Researcher: The target is small ribosomal subunit protein bS20 from the Patescibacteria group: MPIKPAAFKALRQTKKRTARNTKIRSDLEALVRRVRKTAGSDAAKAADWFRQTVKAIDRAVQRGVLKKNTAARTKSRLAKLIKSAAKR

The starting antibody Fv has heavy (HC) and light (LC) chains, each numbered sequentially: VH: QVQLVQSGAEVKKPGASVKVSCKASGYTFTNYYMNWVRQAPRQGLEWMGMIRPGDGTTRYAQKFKDRVTMTRDTSTSTVYMELSSLRSEDTAVYYCARSDDSHTTIDGMDYWGQGTLVTVSS VL: DIVMTQTPLSLSVTPGQPASISCRSSESLLGPLNWYDLYWYLHKPGQPPQLLIPLAEIRASGVPDRFSGSGSGTDFTLKISRVEAEDVGVYYCMQAKQLPATFGGGTKVEIK

Structure prediction before any mutation:
Amino acid sequence: MPIKPAAFKALRQTKKRTARNTKIRSDLEALVRRVRKTAGSDAAKAADWFRQTVKAIDRAVQRGVLKKNTAARTKSRLAKLIKSAAKR
Amino acid sequence: QVQLVQSGAEVKKPGASVKVSCKASGYTFTNYYMNWVRQAPRQGLEWMGMIRPGDGTTRYAQKFKDRVTMTRDTSTSTVYMELSSLRSEDTAVYYCARSDDSHTTIDGMDYWGQGTLVTVSS
Amino acid sequence: DIVMTQTPLSLSVTPGQPASISCRSSESLLGPLNWYDLYWYLHKPGQPPQLLIPLAEIRASGVPDRFSGSGSGTDFTLKISRVEAEDVGVYYCMQAKQLPATFGGGTKVEIK
């Protein structure tokens, strides 16, 4: 329990920020999983999910939730996956 | 088409050094890490280190850190691996292999050179 | 360093029969956004190693669909649904979650 009012407010704001960031990461994980699962069965739908996922990744980088290098690696891996699935 | 062509087989005495080259073609040389992996007779694969050709940054496995030097020449799209203070245990086939350099960690090695046999014997 | 343990050390398989190779890591290979930094390679006699299955479950370009990868955390499996003569060689798993990259000890696959 905070000792002073300012410390209590800071704790509450930290908890809100943590919850928001957790949801953003969870939503990204779901989008990435969607592309991975769809790529093998429906290349056109996977490409649409890929575009949405790239936008979400870029927003997460802008918000500081996702590091630039992690974003670049993830986008590259998904792009290769889509390319490989379309070739089949 | 991506191609990695390595220099020919070498025979060395213990205590000597060897420098193996790997010439890349068919892709943008500075966009990929170049890795070195070796395989001793009847042994598995062992990662030695990698170089980022764009800026020359190197990362070495601790086992080789004091004996290995990796360099590149961007004008010839060639990577070099030099291993010093050779021992009989360094007898192996040495491979160069590229991996995506868009990350701070290694990725899968999708194209490999043909291998260079280095034999260390007295 | 992350230790990679493969079993079995060797397999002798009748053509057309399935094969299964296990790879276990000393630490979780879970990376950001739930990718597993686990790679399978095939080293055929007289050829350099060949990337088969990046990221635990994705077939590399040109790899037949009889090859499949699965697993999570520390436990991964490569399956060949019907082994063919051209599948002979030594299979290696590799982790790329942290440097140094480390390989399993290999699984030799032969036709009996």
């Amino acid at each position: 329990m905070p000792i002073k009012p300012a410390a209590f407010k800071a704790l509450r704001q930290t908890k809100k920020r943590t919850a928001r960031n957790t949801k953003i990461r969870s939503d990204l994980e779901a989008l990435v999983r969607r592309v991975r699962k769809t790529a093998g069965s429906d290349a056109a739908k996977a490409a649409d999910w890929f575009r949405q996922t790239v936008k979400a990744i870029d927003r997460a980088v802008q918000r500081g939730v996702l590091k630039k290098n992690t974003a670049a690696r993830t986008k590259s891996r998904l792009a290769k996956l889509i390319k490989s699935a379309a070739k089949r | 088409q991506v191609q990695l062509v390595q220099s020919g087989a070498e025979v060395k005495k213990p205590g000597a050094s060897v420098k193996v080259s790997c010439k890349a073609s068919g892709y943008t040389f500075t966009n990929y890490y170049m890795n070195w992996v070796r395989q001793a007779p009847r042994q598995g694969l062992e990662w030695m280190g990698m170089i980022r050709p764009g800026d020359g940054t190197t990362r070495y496995a601790q086992k080789f850190k004091d004996r290995v030097t990796m360099t590149r020449d961007t004008s010839t799209s060639t990577v070099y691996m030099e291993l010093s203070s050779l021992r009989s245990e360094d007898t192996a086939v040495y491979y160069c292999a590229r991996s995506d350099d868009s990350h701070t960690t290694i990725d899968g090695m999708d194209y490999w050179g043909q291998g260079t046999l280095v034999t260390v014997s007295s | 360093d992350i230790v990679m343990t493969q079993t079995p050390l060797s397999l002798s398989v009748t053509p057309g029969q399935p094969a299964s190779i296990s790879c276990r890591s000393s630490e979780s290979l879970l990376g950001p956004l739930n990718w597993y930094d686990l790679y399978w390679y095939l080293h055929k006699p007289g050829q350099p190693p060949q990337l088969l299955i990046p990221l635990a479950e994705i077939r590399a370009s040109g790899v037949p669909d009889r090859f499949s990868g699965s697993g999570s955390g520390t436990d991964f499996t490569l399956k060949i649904s019907r082994v063919e003569a051209e599948d002979v060689g030594v299979y290696y798993c590799m982790q790329a979650k942290q440097l140094p990259a480390t390989f399993g000890g290999g699984t030799k696959v032969e036709i009996k």

Modeller: Every structure and binding outcome here is a prediction, with no measurement behind it.

Researcher: LC W35, in CDR-L1, rests against target V32, R36, R77 and L78. Tell me what LC W35→D does to affinity.

Modeller: It lowers predicted affinity, so the starting design remains the running best. The variant has no reliable pose, but a small, charged aspartate probably cannot cover the nonpolar surface under the tryptophan, even with two arginines nearby.

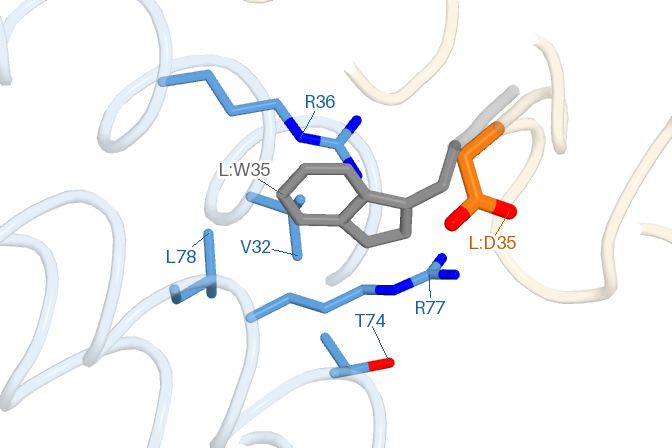
LC W35→D is shown with the old side chain gray, the new one orange, and target V32, R36, T74, R77 and L78 blue. The close-ups each come from a single predicted structure, whose polar contacts are dashed; the text counts only contacts that most of the models share.

Researcher: HC T105, in CDR-H3, hydrogen-bonds to target R73. True or false: HC T105→P would boost affinity.

Modeller: False; computed affinity goes down. The new contacts are uncertain. Proline has neither a hydroxyl nor a backbone NH, and it restricts the backbone, so it may cost the hydrogen bond or distort the loop.

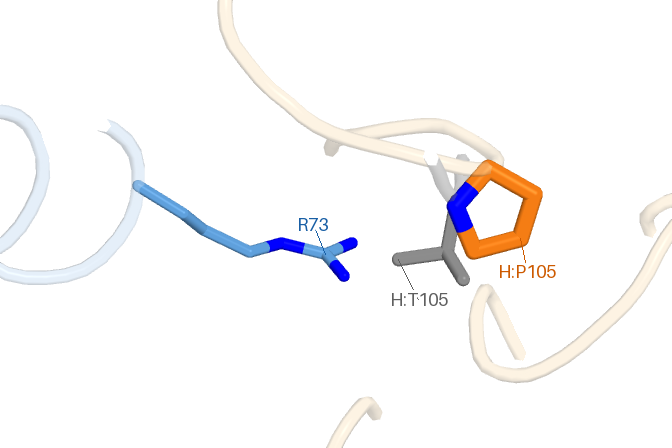
HC T105→P is shown beside target R73.

Researcher: HC D100, also in CDR-H3, makes a hydrogen bond to target S76 and a salt bridge with target K80. Is HC D100→R a gain or a loss for binding?

Modeller: A predicted loss. The arginine cannot be placed with confidence, but reversing the charge would be expected to turn attraction to that lysine into repulsion.

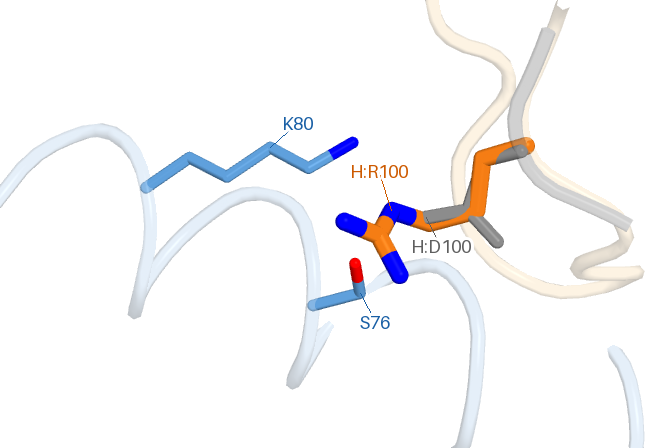
HC D100→R is laid onto the earlier design's pose, with target S76 and K80.

Researcher: Further along that loop, HC D107 forms a salt bridge with target R77. Determine whether binding rises after HC D107→S.

Modeller: No, it is predicted to fall, and no dependable pose emerges. Serine is shorter and neutral, so the likely cost is the charge pairing with the arginine, which a hydroxyl cannot reproduce.

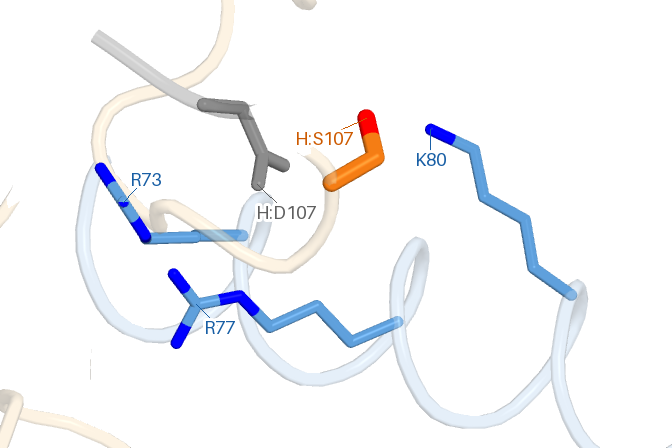
HC D107→S is shown with target R73, R77 and K80.

Researcher: Back to HC D100, the partner of target S76 and K80. HC D100→W: keep or toss?

Modeller: Toss; modelled binding worsens. Where the ring would sit is unclear. Since a neutral replacement loses as well as a positive one, the missing carboxylate may be the common cause, although both replacements are also much bulkier than aspartate.

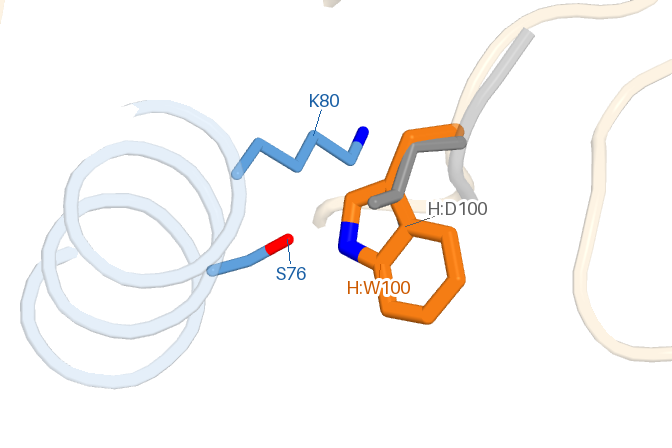
HC D100→W is laid onto the earlier design's pose, beside target S76 and K80.

Researcher: HC H103, in CDR-H3, lies against target R73. Before I put HC H103→Y on the order sheet, does it hurt binding?

Modeller: No, it is predicted to be essentially neutral, and the running best retains histidine. Tyrosine lies against the same arginine, which suggests that either flat ring can supply this contact.

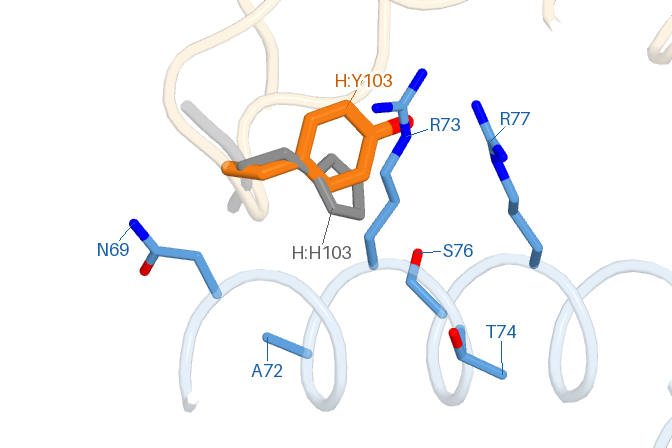
HC H103→Y is shown among target N69, A72, R73, T74, S76 and R77.

Researcher: LC L55, in CDR-L2, leans on target R77. What does LC L55→I do to affinity?

Modeller: It lowers the computed affinity. There is no trustworthy pose to explain why. Isoleucine matches leucine in size but branches closer to the backbone, so its shape may fit less well against the arginine.

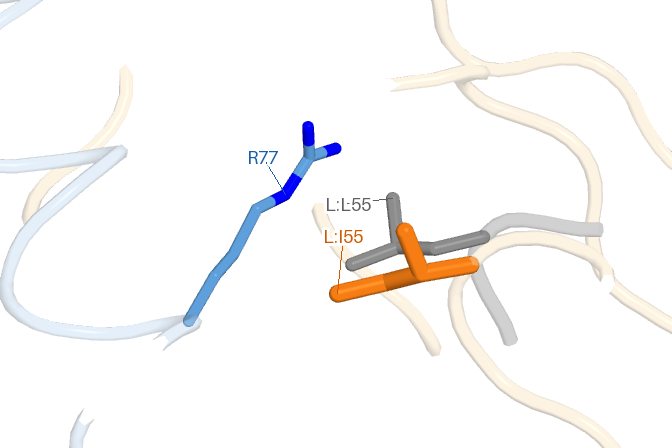
LC L55→I is shown next to target R77.

Researcher: HC T104, in CDR-H3, sits against target N69. True or false: HC T104→D would boost affinity.

Modeller: True, predicted affinity goes up, and this variant becomes the running best. The aspartate only grazes target N69 and R73, so direct contacts do not explain much. Its negative charge plausibly suits this basic stretch of helix.

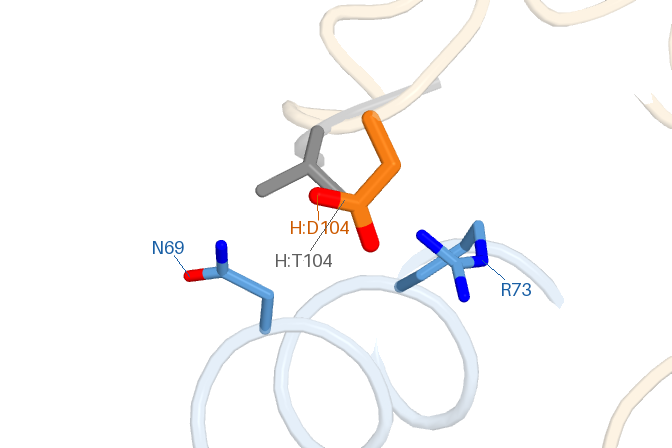
HC T104→D is shown with target N69 and R73.

Researcher: Nearby, HC S102 just brushes target R73. In your view, is adding HC S102→D a gain or a loss?

Modeller: A large predicted loss, so serine stays. With no settled pose, the cause is uncertain. A carboxylate might crowd the loop or be buried without a well-placed partner. A neighbouring arginine is evidently not enough to make a site suit an acid.

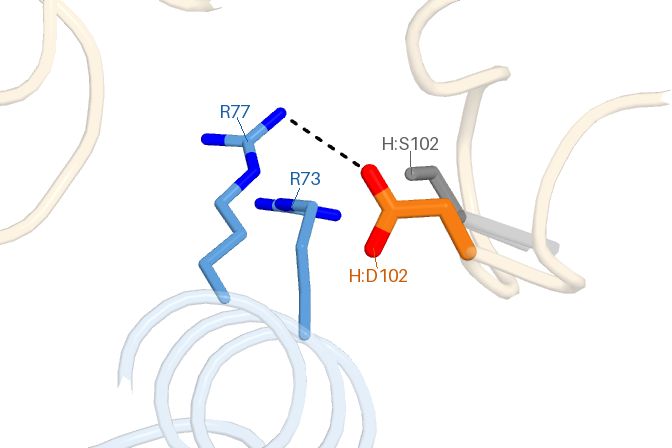
HC S102→D is shown with target R73 and R77.

Researcher: HC D104 in the running best lightly touches target N69 and R73. Determine whether binding rises after HC D104→K.

Modeller: No, modelled binding falls, and the aspartate is retained. The lysine comes close to target K67, putting like charges together. LC D37 gains a salt bridge with target R73, but that apparently does not compensate. Aspartate ranks above both threonine and lysine here, consistent with a preference for negative charge.

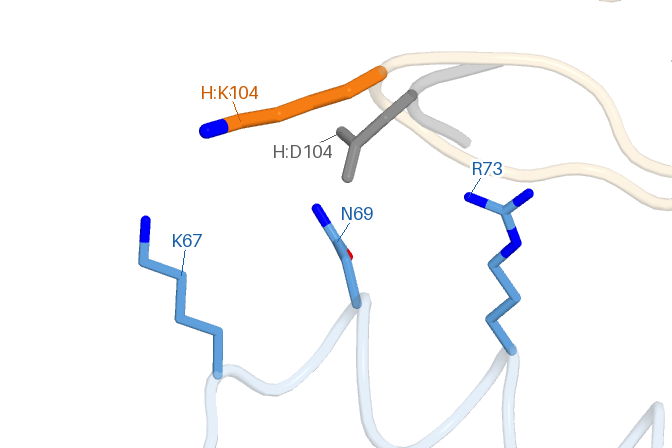
HC D104→K is shown with target K67, N69 and R73.

Researcher: LC S61, in CDR-L2, has no consistent target contact in the running best. LC S61→D: keep or toss?

Modeller: Keep; predicted binding improves, and the edit joins HC T104→D in the running best. The aspartate hydrogen-bonds to target S84 and forms a salt bridge with target K87. It probably helps by tethering this loop to the target's basic C-terminal end.

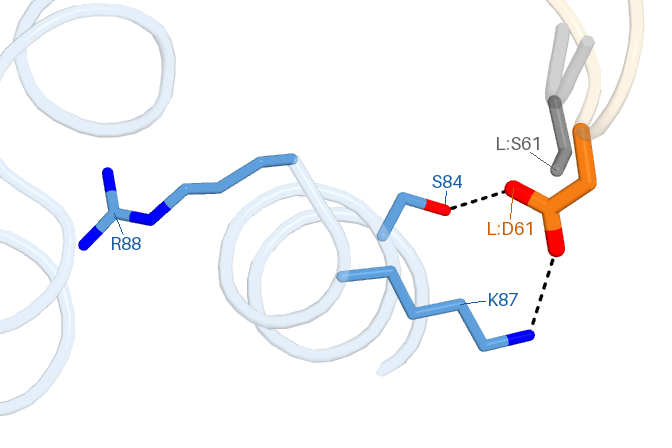
LC S61→D is shown with target S84, K87 and R88.

Researcher: LC L33, in CDR-L1, nestles among target L28, V32, L66 and T74. Before I order LC L33→R, does it hurt binding?

Modeller: Yes, computed binding suffers badly, so leucine stays. The variant's placement is unreliable, but this patch is mostly hydrophobic. Arginine would likely have to bury its charge there or swing away and leave the patch uncovered, all on a target that is already strongly positive.

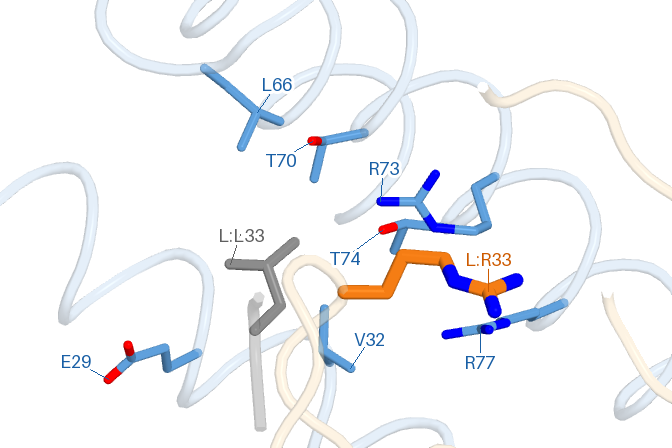
LC L33→R is laid onto the earlier design's pose, with target E29, V32, L66, T70, R73, T74 and R77.

Researcher: LC Y36, in the same loop, makes no lasting contact with the target. Tell me what LC Y36→I does to affinity.

Modeller: It raises predicted affinity and is carried into the running best. Isoleucine makes no steady contact either. However, its neighbour LC W35 gains packing and a hydrogen bond with target T74, while LC N34 loses a backbone hydrogen bond to target R36. The benefit may be indirect, through a change in how the loop seats the tryptophan.

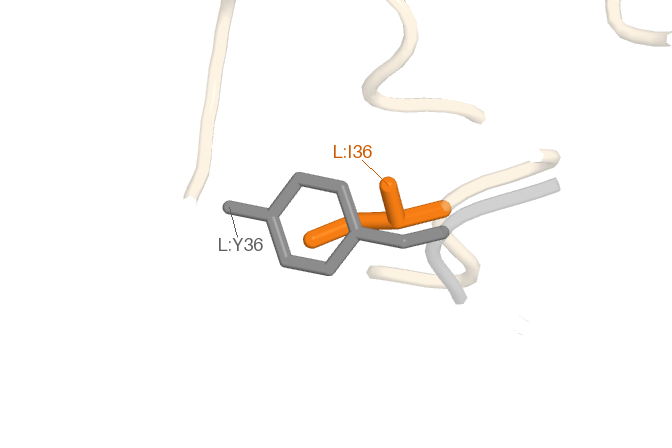
LC Y36→I is shown with no target residue close enough to be drawn.

Researcher: HC D107 still pairs with target R77. True or false: HC D107→H would boost affinity.

Modeller: False; expected affinity drops sharply, and aspartate stays. No clear binding pose comes out of the prediction. Histidine, like serine, lacks the negative charge, which points again to the salt bridge, and its ring may also crowd the site.

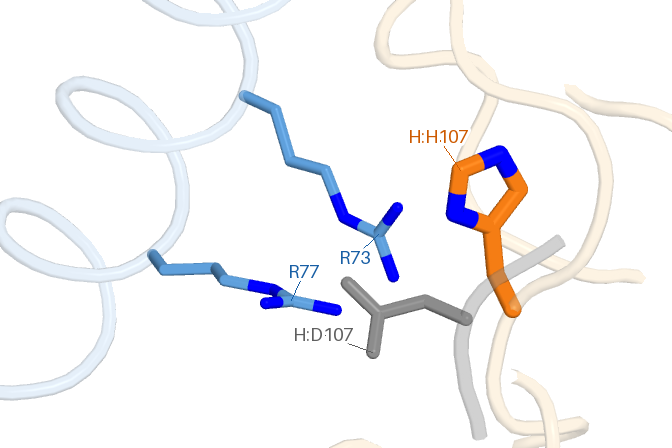
HC D107→H is shown with target R73 and R77.

Researcher: LC W35 now touches target V32, R36, T74, R77 and L78, with a hydrogen bond to that threonine. Is LC W35→Q a gain or a loss?

Modeller: A large loss, as modelled. Glutamine hydrogen-bonds to target R36, T74 and R77, but the ring's packing is gone. Elsewhere, HC D100 gains a hydrogen bond to target S76, and HC D104 loses one to target N69. The added polar contacts seem a poor exchange for broad nonpolar coverage.

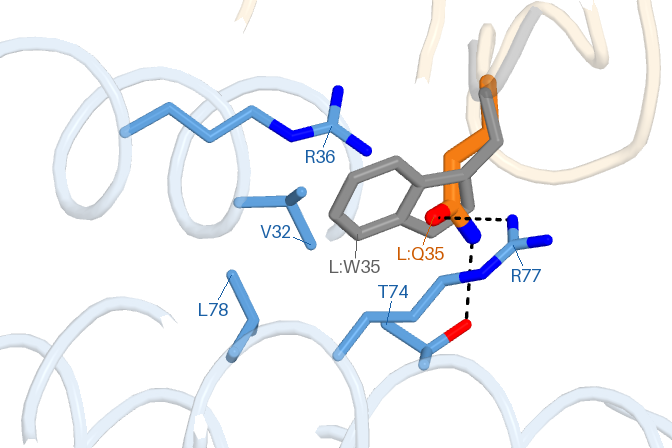
LC W35→Q is shown among target V32, R36, T74, R77 and L78.

Researcher: In the running best, HC D104 now has a hydrogen bond to target N69 and a salt bridge with target R73. Determine whether binding rises after HC D104→E.

Modeller: No, it stays about flat in the prediction, so aspartate remains. Glutamate preserves the salt bridge and rests against target N69 without the hydrogen bond. Charge appears to matter more here than exact length.

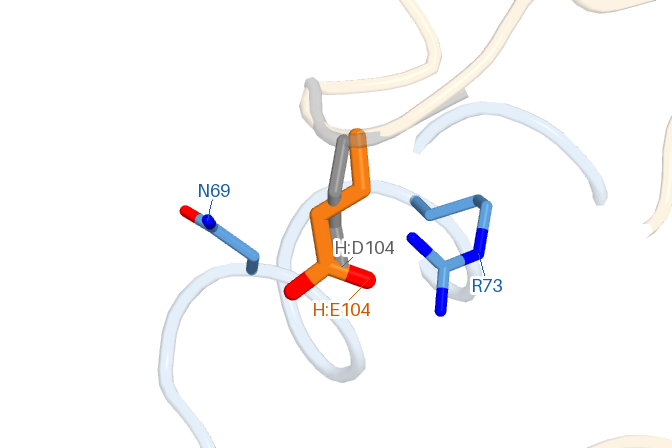
HC D104→E is shown beside target N69 and R73.

Researcher: Take LC W35 again, set against target V32, R36, R77 and L78 and hydrogen-bonded to target T74. LC W35→F: keep or toss?

Modeller: Toss; predicted binding worsens greatly. Phenylalanine retains the other four partners but loses target T74. Around it, LC L33 trades target L66 for V32, HC H103 loses target A72, and LC N34 and LC R59 gain backbone hydrogen bonds to target R36 and S84, respectively. Taken with aspartate and glutamine, this suggests the site needs tryptophan's combination of a large ring and a hydrogen-bond donor.

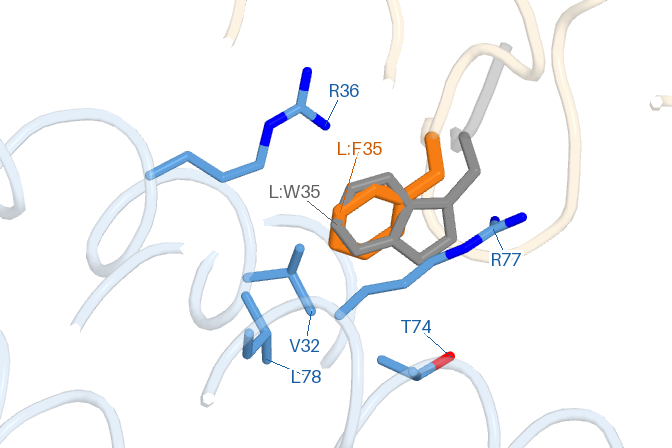
LC W35→F is shown among target V32, R36, T74, R77 and L78.

Researcher: Which design is best overall?

Modeller: The one carrying HC T104→D/LC Y36→I/LC S61→D. It is predicted to bind far better than the start, and its interface is modelled with confidence. Its sequence is: VH: QVQLVQSGAEVKKPGASVKVSCKASGYTFTNYYMNWVRQAPRQGLEWMGMIRPGDGTTRYAQKFKDRVTMTRDTSTSTVYMELSSLRSEDTAVYYCARSDDSHDTIDGMDYWGQGTLVTVSS VL: DIVMTQTPLSLSVTPGQPASISCRSSESLLGPLNWIDLYWYLHKPGQPPQLLIPLAEIRADGVPDRFSGSGSGTDFTLKISRVEAEDVGVYYCMQAKQLPATFGGGTKVEIK

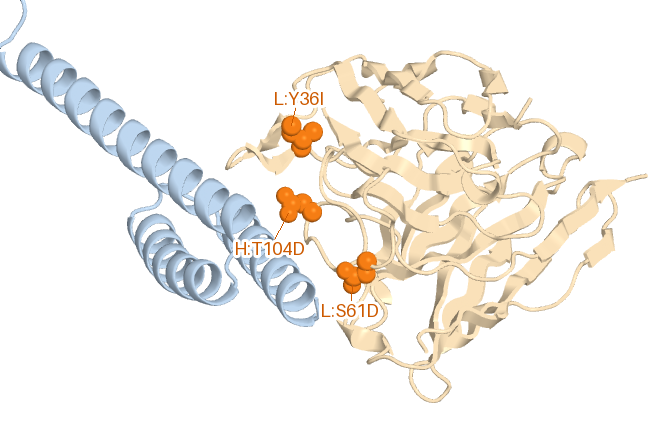
The whole final complex is shown with the target pale blue, the binder pale orange, and the side chains that differ from the start as orange spheres.

Researcher: What does this target want from a binder?

Modeller: The predictions favor a hydrophobic anchor in CDR-L1, supported by well-placed acids. In the final design, LC L33 covers target L28, L66 and T74, while LC W35 spans target V32, R36, R77 and L78 and hydrogen-bonds to target T74. Next door, LC I36 is preferred to tyrosine, probably for its effect on the loop.

Among the acids, HC D100 pairs with target K80, HC D104 with target R73, and HC D107 with target R77. LC D61 reaches target S84 and the basic tail, where its partner in the final model is R88 rather than K87. LC D37 and LC E57 also form salt bridges, to target R77 and R36 respectively, though no variant tests them. There is some latitude at HC 104, where either acid serves, and at HC 103, where tyrosine does about as well as histidine.

The predictions argue against shrinking LC W35, putting arginine in place of LC L33, giving up the acids at HC 100 and 107, or making HC 104 positive. They also disfavor proline at HC 105 and isoleucine at LC 55. Even on so basic a target, negative charge is favored only at suitable positions: aspartate is predicted to help at HC 104 and to do serious harm at HC 102, just two residues away.